# Mutating a minibinder against ribosomal protein uL29c

The target was large ribosomal subunit protein uL29c from *Phaeodactylum tricornutum*.

Target sequence: MSLPAFTEISSFSNTEISVAIIETENQLFNLRFKKATRQSFKSHEIKNAKRRLAQLKTLLSLRLENLDQKDDNLINTLITN

Starting binder: MSELSEESRRRRRRRRRALLEIIRSIRAAYRSIVRRNGSPAQARYLERVKRRLVGWPLRIFRRVERRVRAEELAAARRRN

The predicted pose of the binder on its target:
């Protein structure tokens, strides 16, 4: 059930999406650094960060492929593709 | 009589504007986060991320432009 998350994220500005991608990549770096230095972390945090990153990249890709379409079709494209 | 031509030009401008907005946003976010972090290793990692994210929208944009051009050529052939 990722449809509600895409709907919420689909209203984000380009700035908000870009910040979220960079911040999620930074979070992944920190989590991997903790793993490499034997610091405590929860393994699901890495999995969740990877999933969020995939969602954000999918939204950005969809926006770029549908730049001349209305935002409503973004949701339909995510569902049917 | 020029409605289709003007619509096509408007779509191209919209696509280009959106691409530039995305690239500018990626660079601004990168600068903001690097400014907050003091680690050289973290800055190097984020610079690589920034380079990938700038290149990726460009590849998608080129693919879309090729698709639109092919559709326009196909439409022109149907008139013959």
């Amino acid at each position: 059930m990722s449809l509600p998350a895409f709907t919420e994220i689909s209203s984000f500005s380009n700035t908000e999406i870009s910040v979220a991608i960079i911040e999620t990549e930074n979070q992944l770096f920190n989590l991997r650094f903790k793993k490499a230095t034997r610091q405590s972390f929860k393994s699901h945090e890495i999995k969740n960060a990877k999933r969020r990153l995939a969602q954000l990249k999918t939204l950005l890709s969809l926006r770029l492929e549908n730049l001349d379409q209305k935002d409503d079709n973004l949701i339909n494209t995510l569902i049917t593709n | 009589m020029s409605e289709l031509s003007e619509e096509s030009r408007r779509r191209r401008r919209r696509r280009r504007r959106a691409l530039l907005e995305i690239i500018r946003s990626i660079r601004a976010a990168y600068r903001s986060i690097v400014r907050r972090n003091g680690s050289p290793a973290q800055a190097r990692y984020l610079e690589r991320v920034k380079r990938r994210l700038v290149g990726w929208p460009l590849r998608i944009f080129r693919r879309v432009e090729r698709r639109v051009r092919a559709e326009e050529l196909a439409a022109a052939r149907r008139r013959n």

Every structure and outcome here reflects a prediction model's view of the interface, not a laboratory measurement.

## Step 1: Q42K/W56M/V68A

My read on Q42K/W56M/V68A was a predicted gain in affinity, and all three mutations were carried forward. On the binder's second helix, Lys42 kept glutamine's hydrogen bond to target Asn26 and added one to Asn30, plausibly through its longer reach. Met56 touched only target Leu60, whereas tryptophan had also covered Lys57 and Ser61. Binder position 68 made no lasting contact either way. No single mutation could be credited.

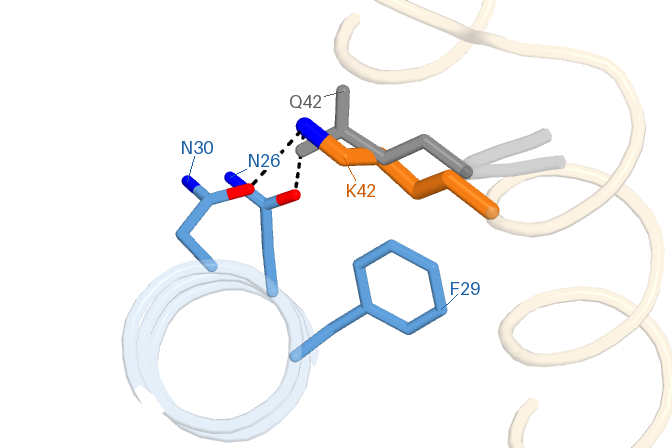
Q42K near target Asn26, Phe29 and Asn30, with the old side chain gray, the new one orange and target residues blue. These views use one predicted model apiece and draw its polar contacts as dashes; some don't hold up in repeat predictions, and the text doesn't count them.

## Step 2: R15W/K42E/M56V

Introducing R15W/K42E/M56V into the best design so far decreased its predicted affinity, and the set was dropped. Trp15, on the first helix, still lay against target Leu67 and Asp68 but could not replace arginine's salt bridge. Glu42 lost the hydrogen bond to target Asn26, and the shorter Val56 no longer reached Leu60. Contacts with target Glu65 also fell away.

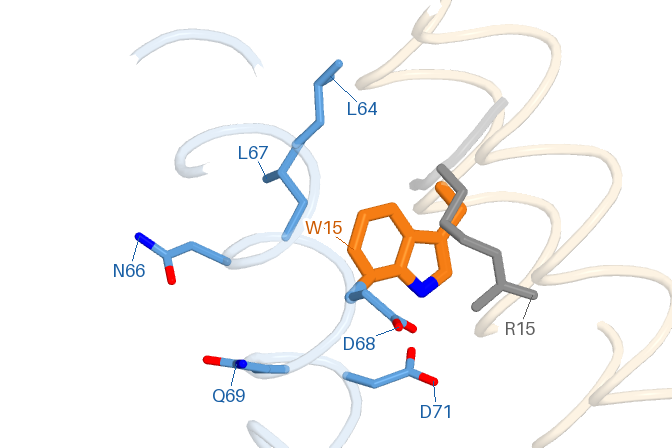
R15W beside target Leu67 and Asp68.

## Step 3: L46R/L53M

Under L46R/L53M, predicted affinity fell sharply, and both leucines stayed. Binder Leu46 had rested against target Glu25, and Leu53 against Ile21 and Ile22. The mutant could not be placed reliably, so disrupted packing midway along the second helix was only an inference.

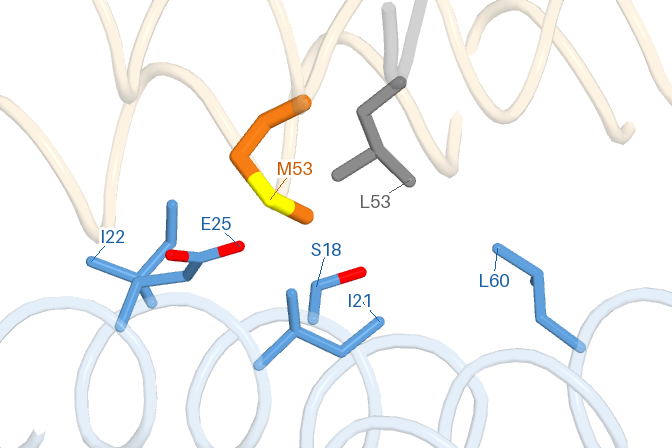
L53M near target Ile21 and Ile22.

## Step 4: Y30W/L53S/M56W

I read Y30W/L53S/M56W as a predicted loss in affinity, and it was not kept. Ser53 only grazed target Ile21 and Ile22, and binder Tyr45 and Leu46 lost their packing against target Glu25. Trp56 recovered its original contacts, while binder position 30 stayed peripheral. I suspected the serine, a small polar substitute for leucine against two isoleucines.

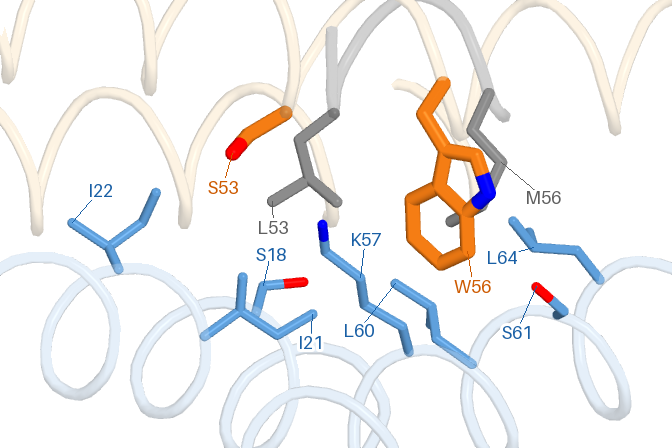
M56W and L53S with target Ile21, Ile22, Lys57, Leu60 and Ser61.

## Step 5: I22A/A41Y/R63P

Introducing I22A/A41Y/R63P greatly decreased computed affinity, and the set was discarded. Ala22 gave up contact with target Asn14, Tyr41 settled against target Phe29, and the binder shifted. Binder positions 63 and 67 both lost their salt bridges to target Glu65. Proline, which lacks the backbone NH a helix needs, seemed the likeliest cause.

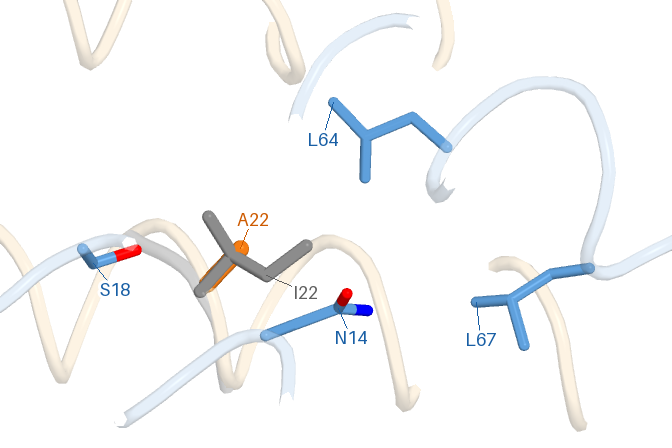
I22A near target Asn14 and Ser18.

## Step 6: A18T/I22T

Under A18T/I22T, predicted affinity went up, making this the best design so far. On the first helix, Thr18 kept alanine's contact with target Leu67, while position 22 traded target Asn14 for Leu60. Threonine's methyl and hydroxyl may suit this partly polar surface, but the contacts did not clearly explain the gain.

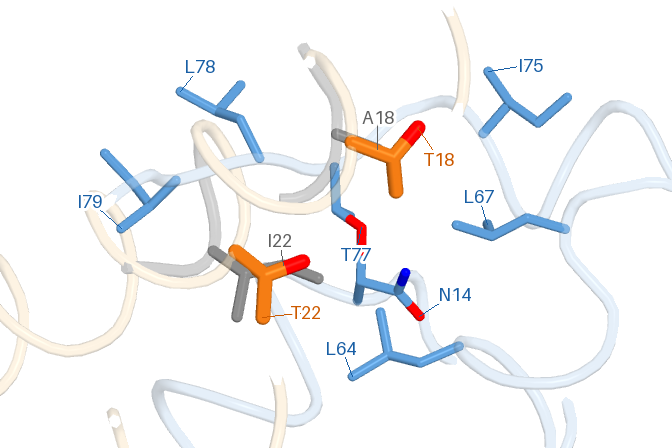
I22T and A18T near target Asn14, Leu64 and Leu67.

## Step 7: I23L/R27E

For I23L/R27E, the prediction suggested no real difference, and neither was retained. The binder moved, but neither first-helix position engaged the target consistently before or after, which may be why even a charge reversal was tolerated.

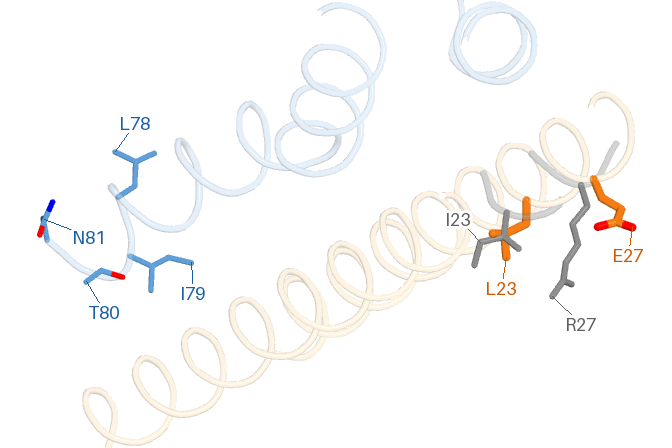
I23L and R27E with target Leu78, Ile79, Thr80 and Asn81.

## Step 8: L19V/S32R/P57V/E71R

Introducing L19V/S32R/P57V/E71R increased predicted affinity, and all four were carried forward. Val57 kept proline's contact with target Leu64. Val19 now brushed target Leu64 and Leu67, Arg32 target Val19 and Glu23, and Arg71 target Asp68. The binder shifted, losing Thr22's packing against target Leu60 and Ser25's hydrogen bond to target Thr15. Removing a proline from a helix may have helped, as may placing arginines near acidic residues; the effects were not separated.

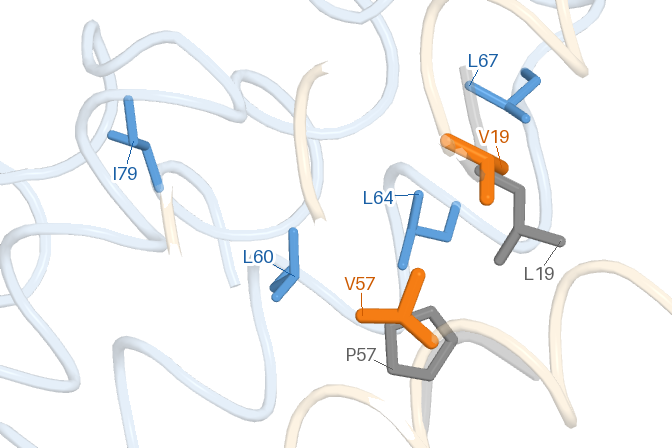
P57V and L19V near target Leu60, Leu64 and Leu67.

## Step 9: Y45G/M56L/V64D

Under Y45G/M56L/V64D, modelled affinity dropped steeply, and the set was rejected. No reliable binding arrangement emerged. Glycine removed a tyrosine that had hydrogen-bonded to target Glu25 and leaned on Phe29, and Asp64 put an acid where valine had met target Glu65. Either could have hurt, as could changing the methionine beside target Leu60.

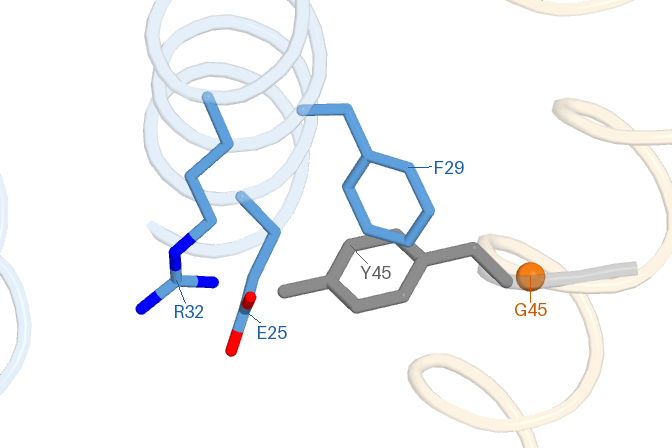
Y45G with target Glu25, Phe29 and Arg32.

## Step 10: I33Y/K42H/I60Y/V64M

My read on I33Y/K42H/I60Y/V64M was a large predicted loss, so the step 8 design stood. Tyr33 lost isoleucine's contact with target Ile22, and His42 lacked the hydrogen bond to target Asn30. Binder Tyr60 and Met64 kept their partners, but the binder moved and Arg67's salt bridge to target Glu65 broke. Added bulk at already occupied sites may have displaced the helices.

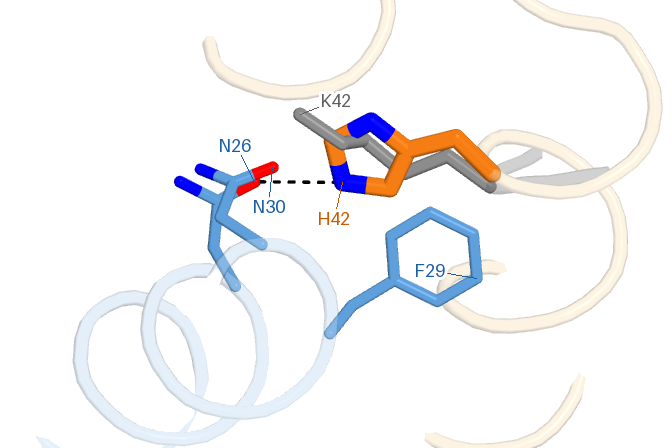
K42H beside target Asn26, Phe29 and Asn30.

## Step 11: T22I/Y30W/E72D

Introducing T22I/Y30W/E72D left predicted affinity essentially unchanged, and none was kept. Binder Ile22 regained target Asn14, Trp30 only skimmed target Ile22, and Asp72 stayed out of the interface. This suggested that binder Thr22 was dispensable, and that Y30W had not driven the loss in step 4.

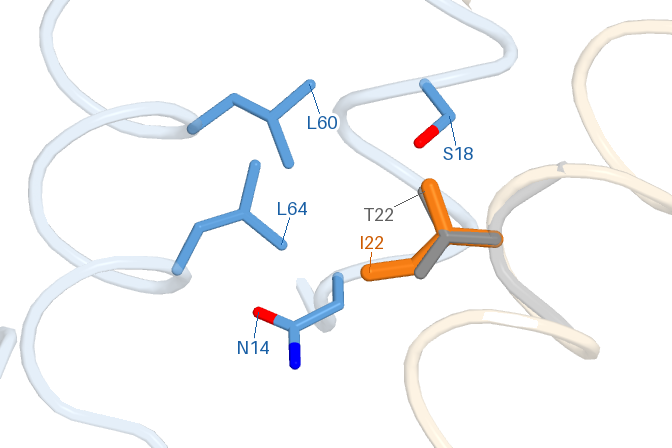
T22I near target Asn14, Ser18 and Leu60.

## Step 12: A29M/A41E/L46A/R67Q

Under A29M/A41E/L46A/R67Q, computed affinity fell a long way, and the set was dropped. The complex was too uncertain to read new contacts from. Binder Ala29 had fitted against target Val19 and Ile22, where methionine may be too large. The set also shortened Leu46 beside target Glu25 and Asn26, put an acid near Phe29 and removed a charged partner of Glu65.

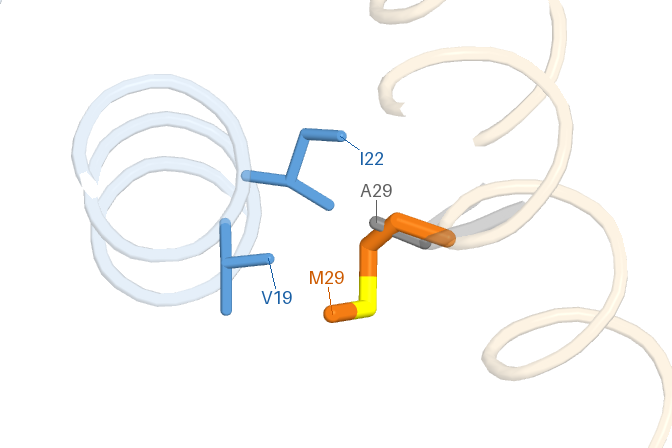
A29M with target Val19 and Ile22.

## Step 13: S25T/K42R/R67M

I read S25T/K42R/R67M as no real change in predicted affinity, and it was not adopted. Arg42 preserved lysine's hydrogen bonds to target Asn26 and Asn30. Met67 gave up the salt bridge to target Glu65, while Thr25 added contact with target Ser18 and binder Tyr45 hydrogen-bonded to target Arg32. Either that bridge was dispensable or the gains offset it.

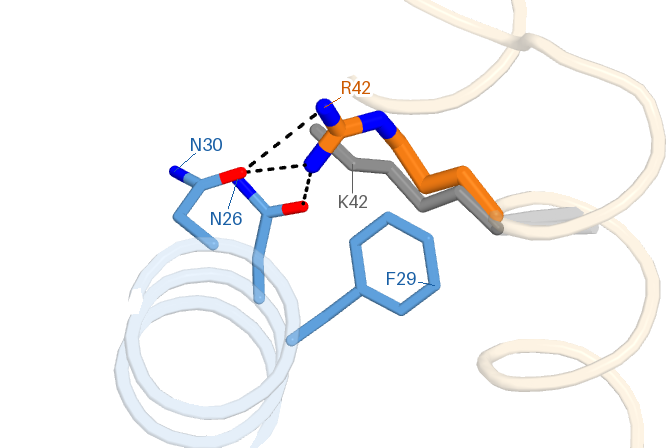
K42R beside target Asn26, Phe29 and Asn30.

## Step 14: R11K/T22D/A41V

Introducing R11K/T22D/A41V left modelled affinity about the same, so the best design so far stood. Asp22 hydrogen-bonded to target Ser18, and Val41 made fuller contact with target Phe29. Lys11, however, sat near the like-charged target Lys70, and target Asp68 exchanged its salt bridge with binder Arg15 for one with Arg67. These changes may have cancelled out.

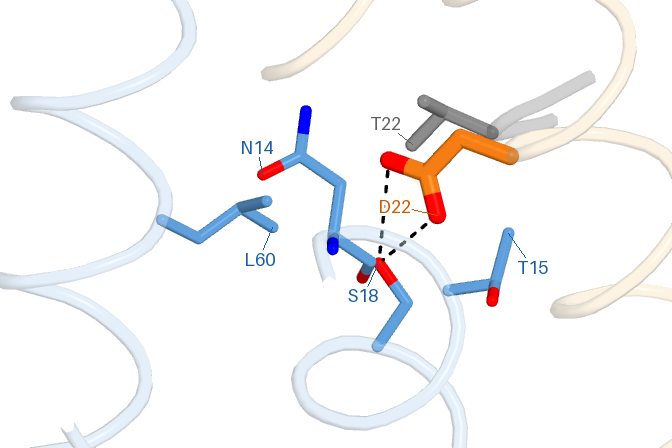
T22D near target Asn14, Thr15 and Ser18.

## Step 15: R11Y/A29W

Under R11Y/A29W, predicted affinity went down, and both were discarded. Trp29 touched target Val19 but lost Ile22, again suggesting little room there. Binder position 11 moved from target Asp68 to Lys70, and Arg15 lost its salt bridge. New second-helix contacts with target Leu67 and Asp68 apparently did not compensate.

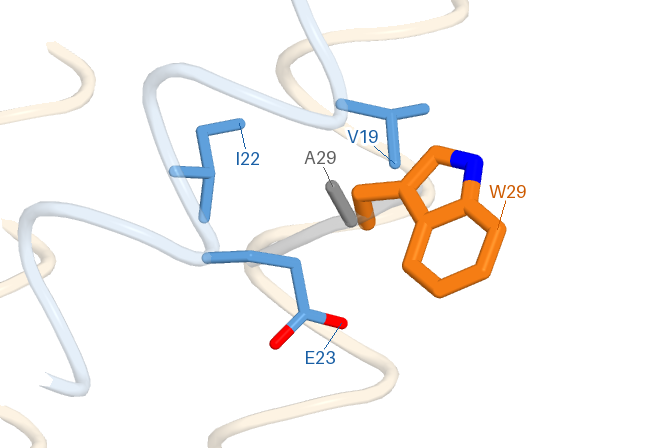
A29W with target Val19, Ile22 and Glu23.

## Step 16: S25A/Y30R/R63H/R71Y

My read on S25A/Y30R/R63H/R71Y was no real predicted difference, and the set was not kept. Ala25 still met target Thr15, and binder Arg30 remained marginal. His63 lost the salt bridge to target Glu65, and Tyr71 a glancing contact with target Asp68. The remaining bridge from binder Arg67 may have sufficed.

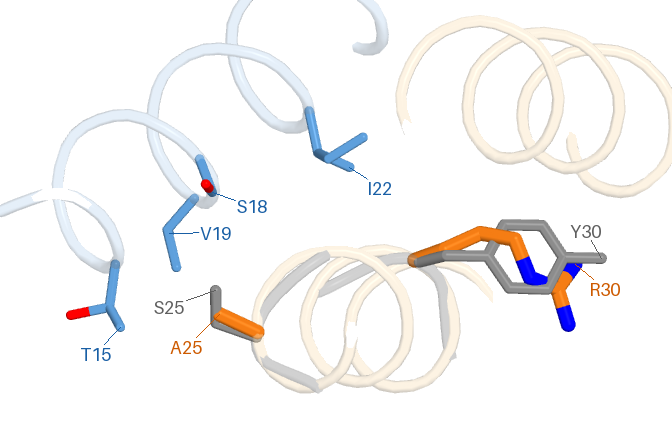
S25A and Y30R near target Thr15, Ser18, Val19 and Ile22.

## Step 17: A41V/M56F/V64T

Introducing A41V/M56F/V64T decreased computed affinity, and it was rejected. Phe56 lay against target Ser61 instead of Leu60, and the more polar Thr64 only grazed target Leu64 and Glu65. Binder Ser25 regained its hydrogen bond to target Thr15. Val41 met target Phe29 as it had without apparent harm in step 14, so I suspected the other two mutations.

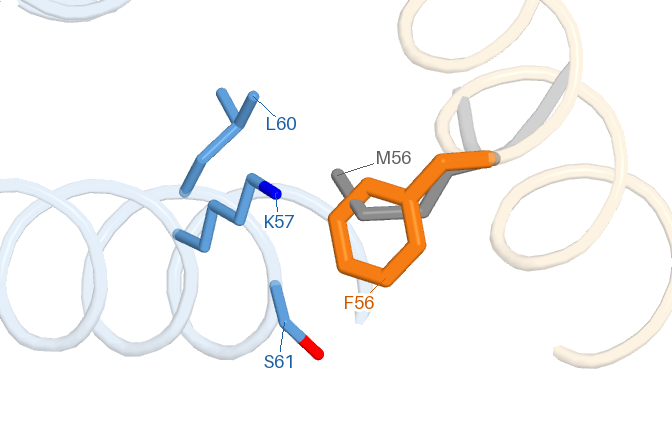
M56F near target Lys57, Leu60 and Ser61.

## Step 18: A28G/K42V/V49A/A75E

Under A28G/K42V/V49A/A75E, predicted affinity held steady, and nothing was carried forward. Val42 kept contact with target Phe29 but could not hydrogen-bond to Asn26 or Asn30, which cautioned against crediting step 1 to lysine's extra bond. Ala49 still reached target Glu25, and binder positions 28 and 75 stayed clear of the interface.

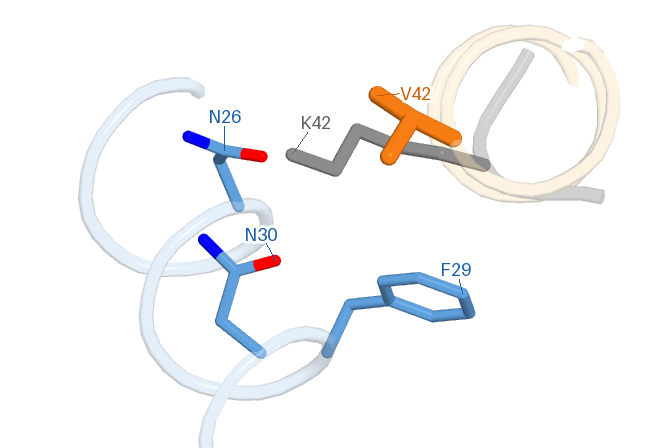
K42V beside target Asn26, Phe29 and Asn30.

## Step 19: T18Y/R63H/R67K/R71Y

I read T18Y/R63H/R67K/R71Y as a predicted loss, and it was dropped. Tyr18 kept contact with target Leu67, but neither His63 nor Lys67 bridged to target Glu65, which also lost binder Ile60. Since R63H/R71Y had been tolerated in step 16 and losing Arg67 in step 13, removing both bridges together was a plausible cause, though T18Y could not be excluded.

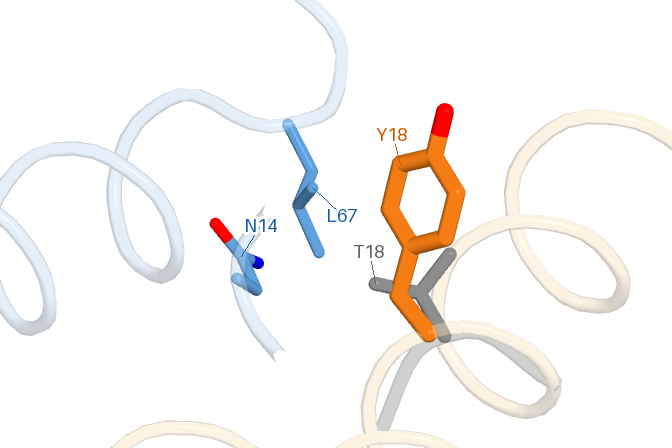
T18Y near target Asn14 and Leu67.

## The resulting design

The best design overall came from step 8 and carried A18T/L19V/I22T/S32R/Q42K/W56M/P57V/V68A/E71R. It was predicted to bind far better than the start, with a confidently modelled interface.

Final binder: MSELSEESRRRRRRRRRTVLETIRSIRAAYRRIVRRNGSPAKARYLERVKRRLVGMVLRIFRRVERRARARELAAARRRN

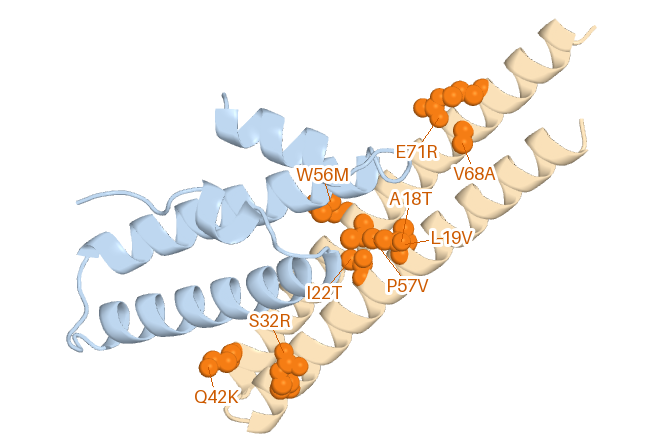
The whole final complex, with the target pale blue, the binder pale orange and side chains that differ from the start as orange spheres.

## What this target wants from a binder

The predictions favored two binder helices with a closely fitted, largely hydrophobic face, although no mutation was tested alone. Binder Ala29, Ile26, Ile33 and Leu53 covered the target's Val19, Ile21 and Ile22 patch, while Tyr45 and Leu46 met target Glu25, Asn26 and Phe29. The preference was for a small residue at 29, aliphatic side chains at 33, 46 and 53, and tyrosine's ring and hydroxyl at 45.

Against target Leu60, Ser61, Leu64 and Glu65, they favored a flexible Met56 and compact, nonpolar Val57, Ile60 and Val64. They also favored binder Arg15 beside target Asp68, and at least one arginine at 63 or 67 to pair with target Glu65. Binder position 42 accepted lysine, arginine or valine, and position 22 threonine, isoleucine or aspartate.

The changes to avoid, judging from the predicted losses, were bulk at binder position 29, proline in the second helix, replacing Tyr45, Leu46, Leu53, Met56 or Val64, and leaving target Glu65 without a salt bridge.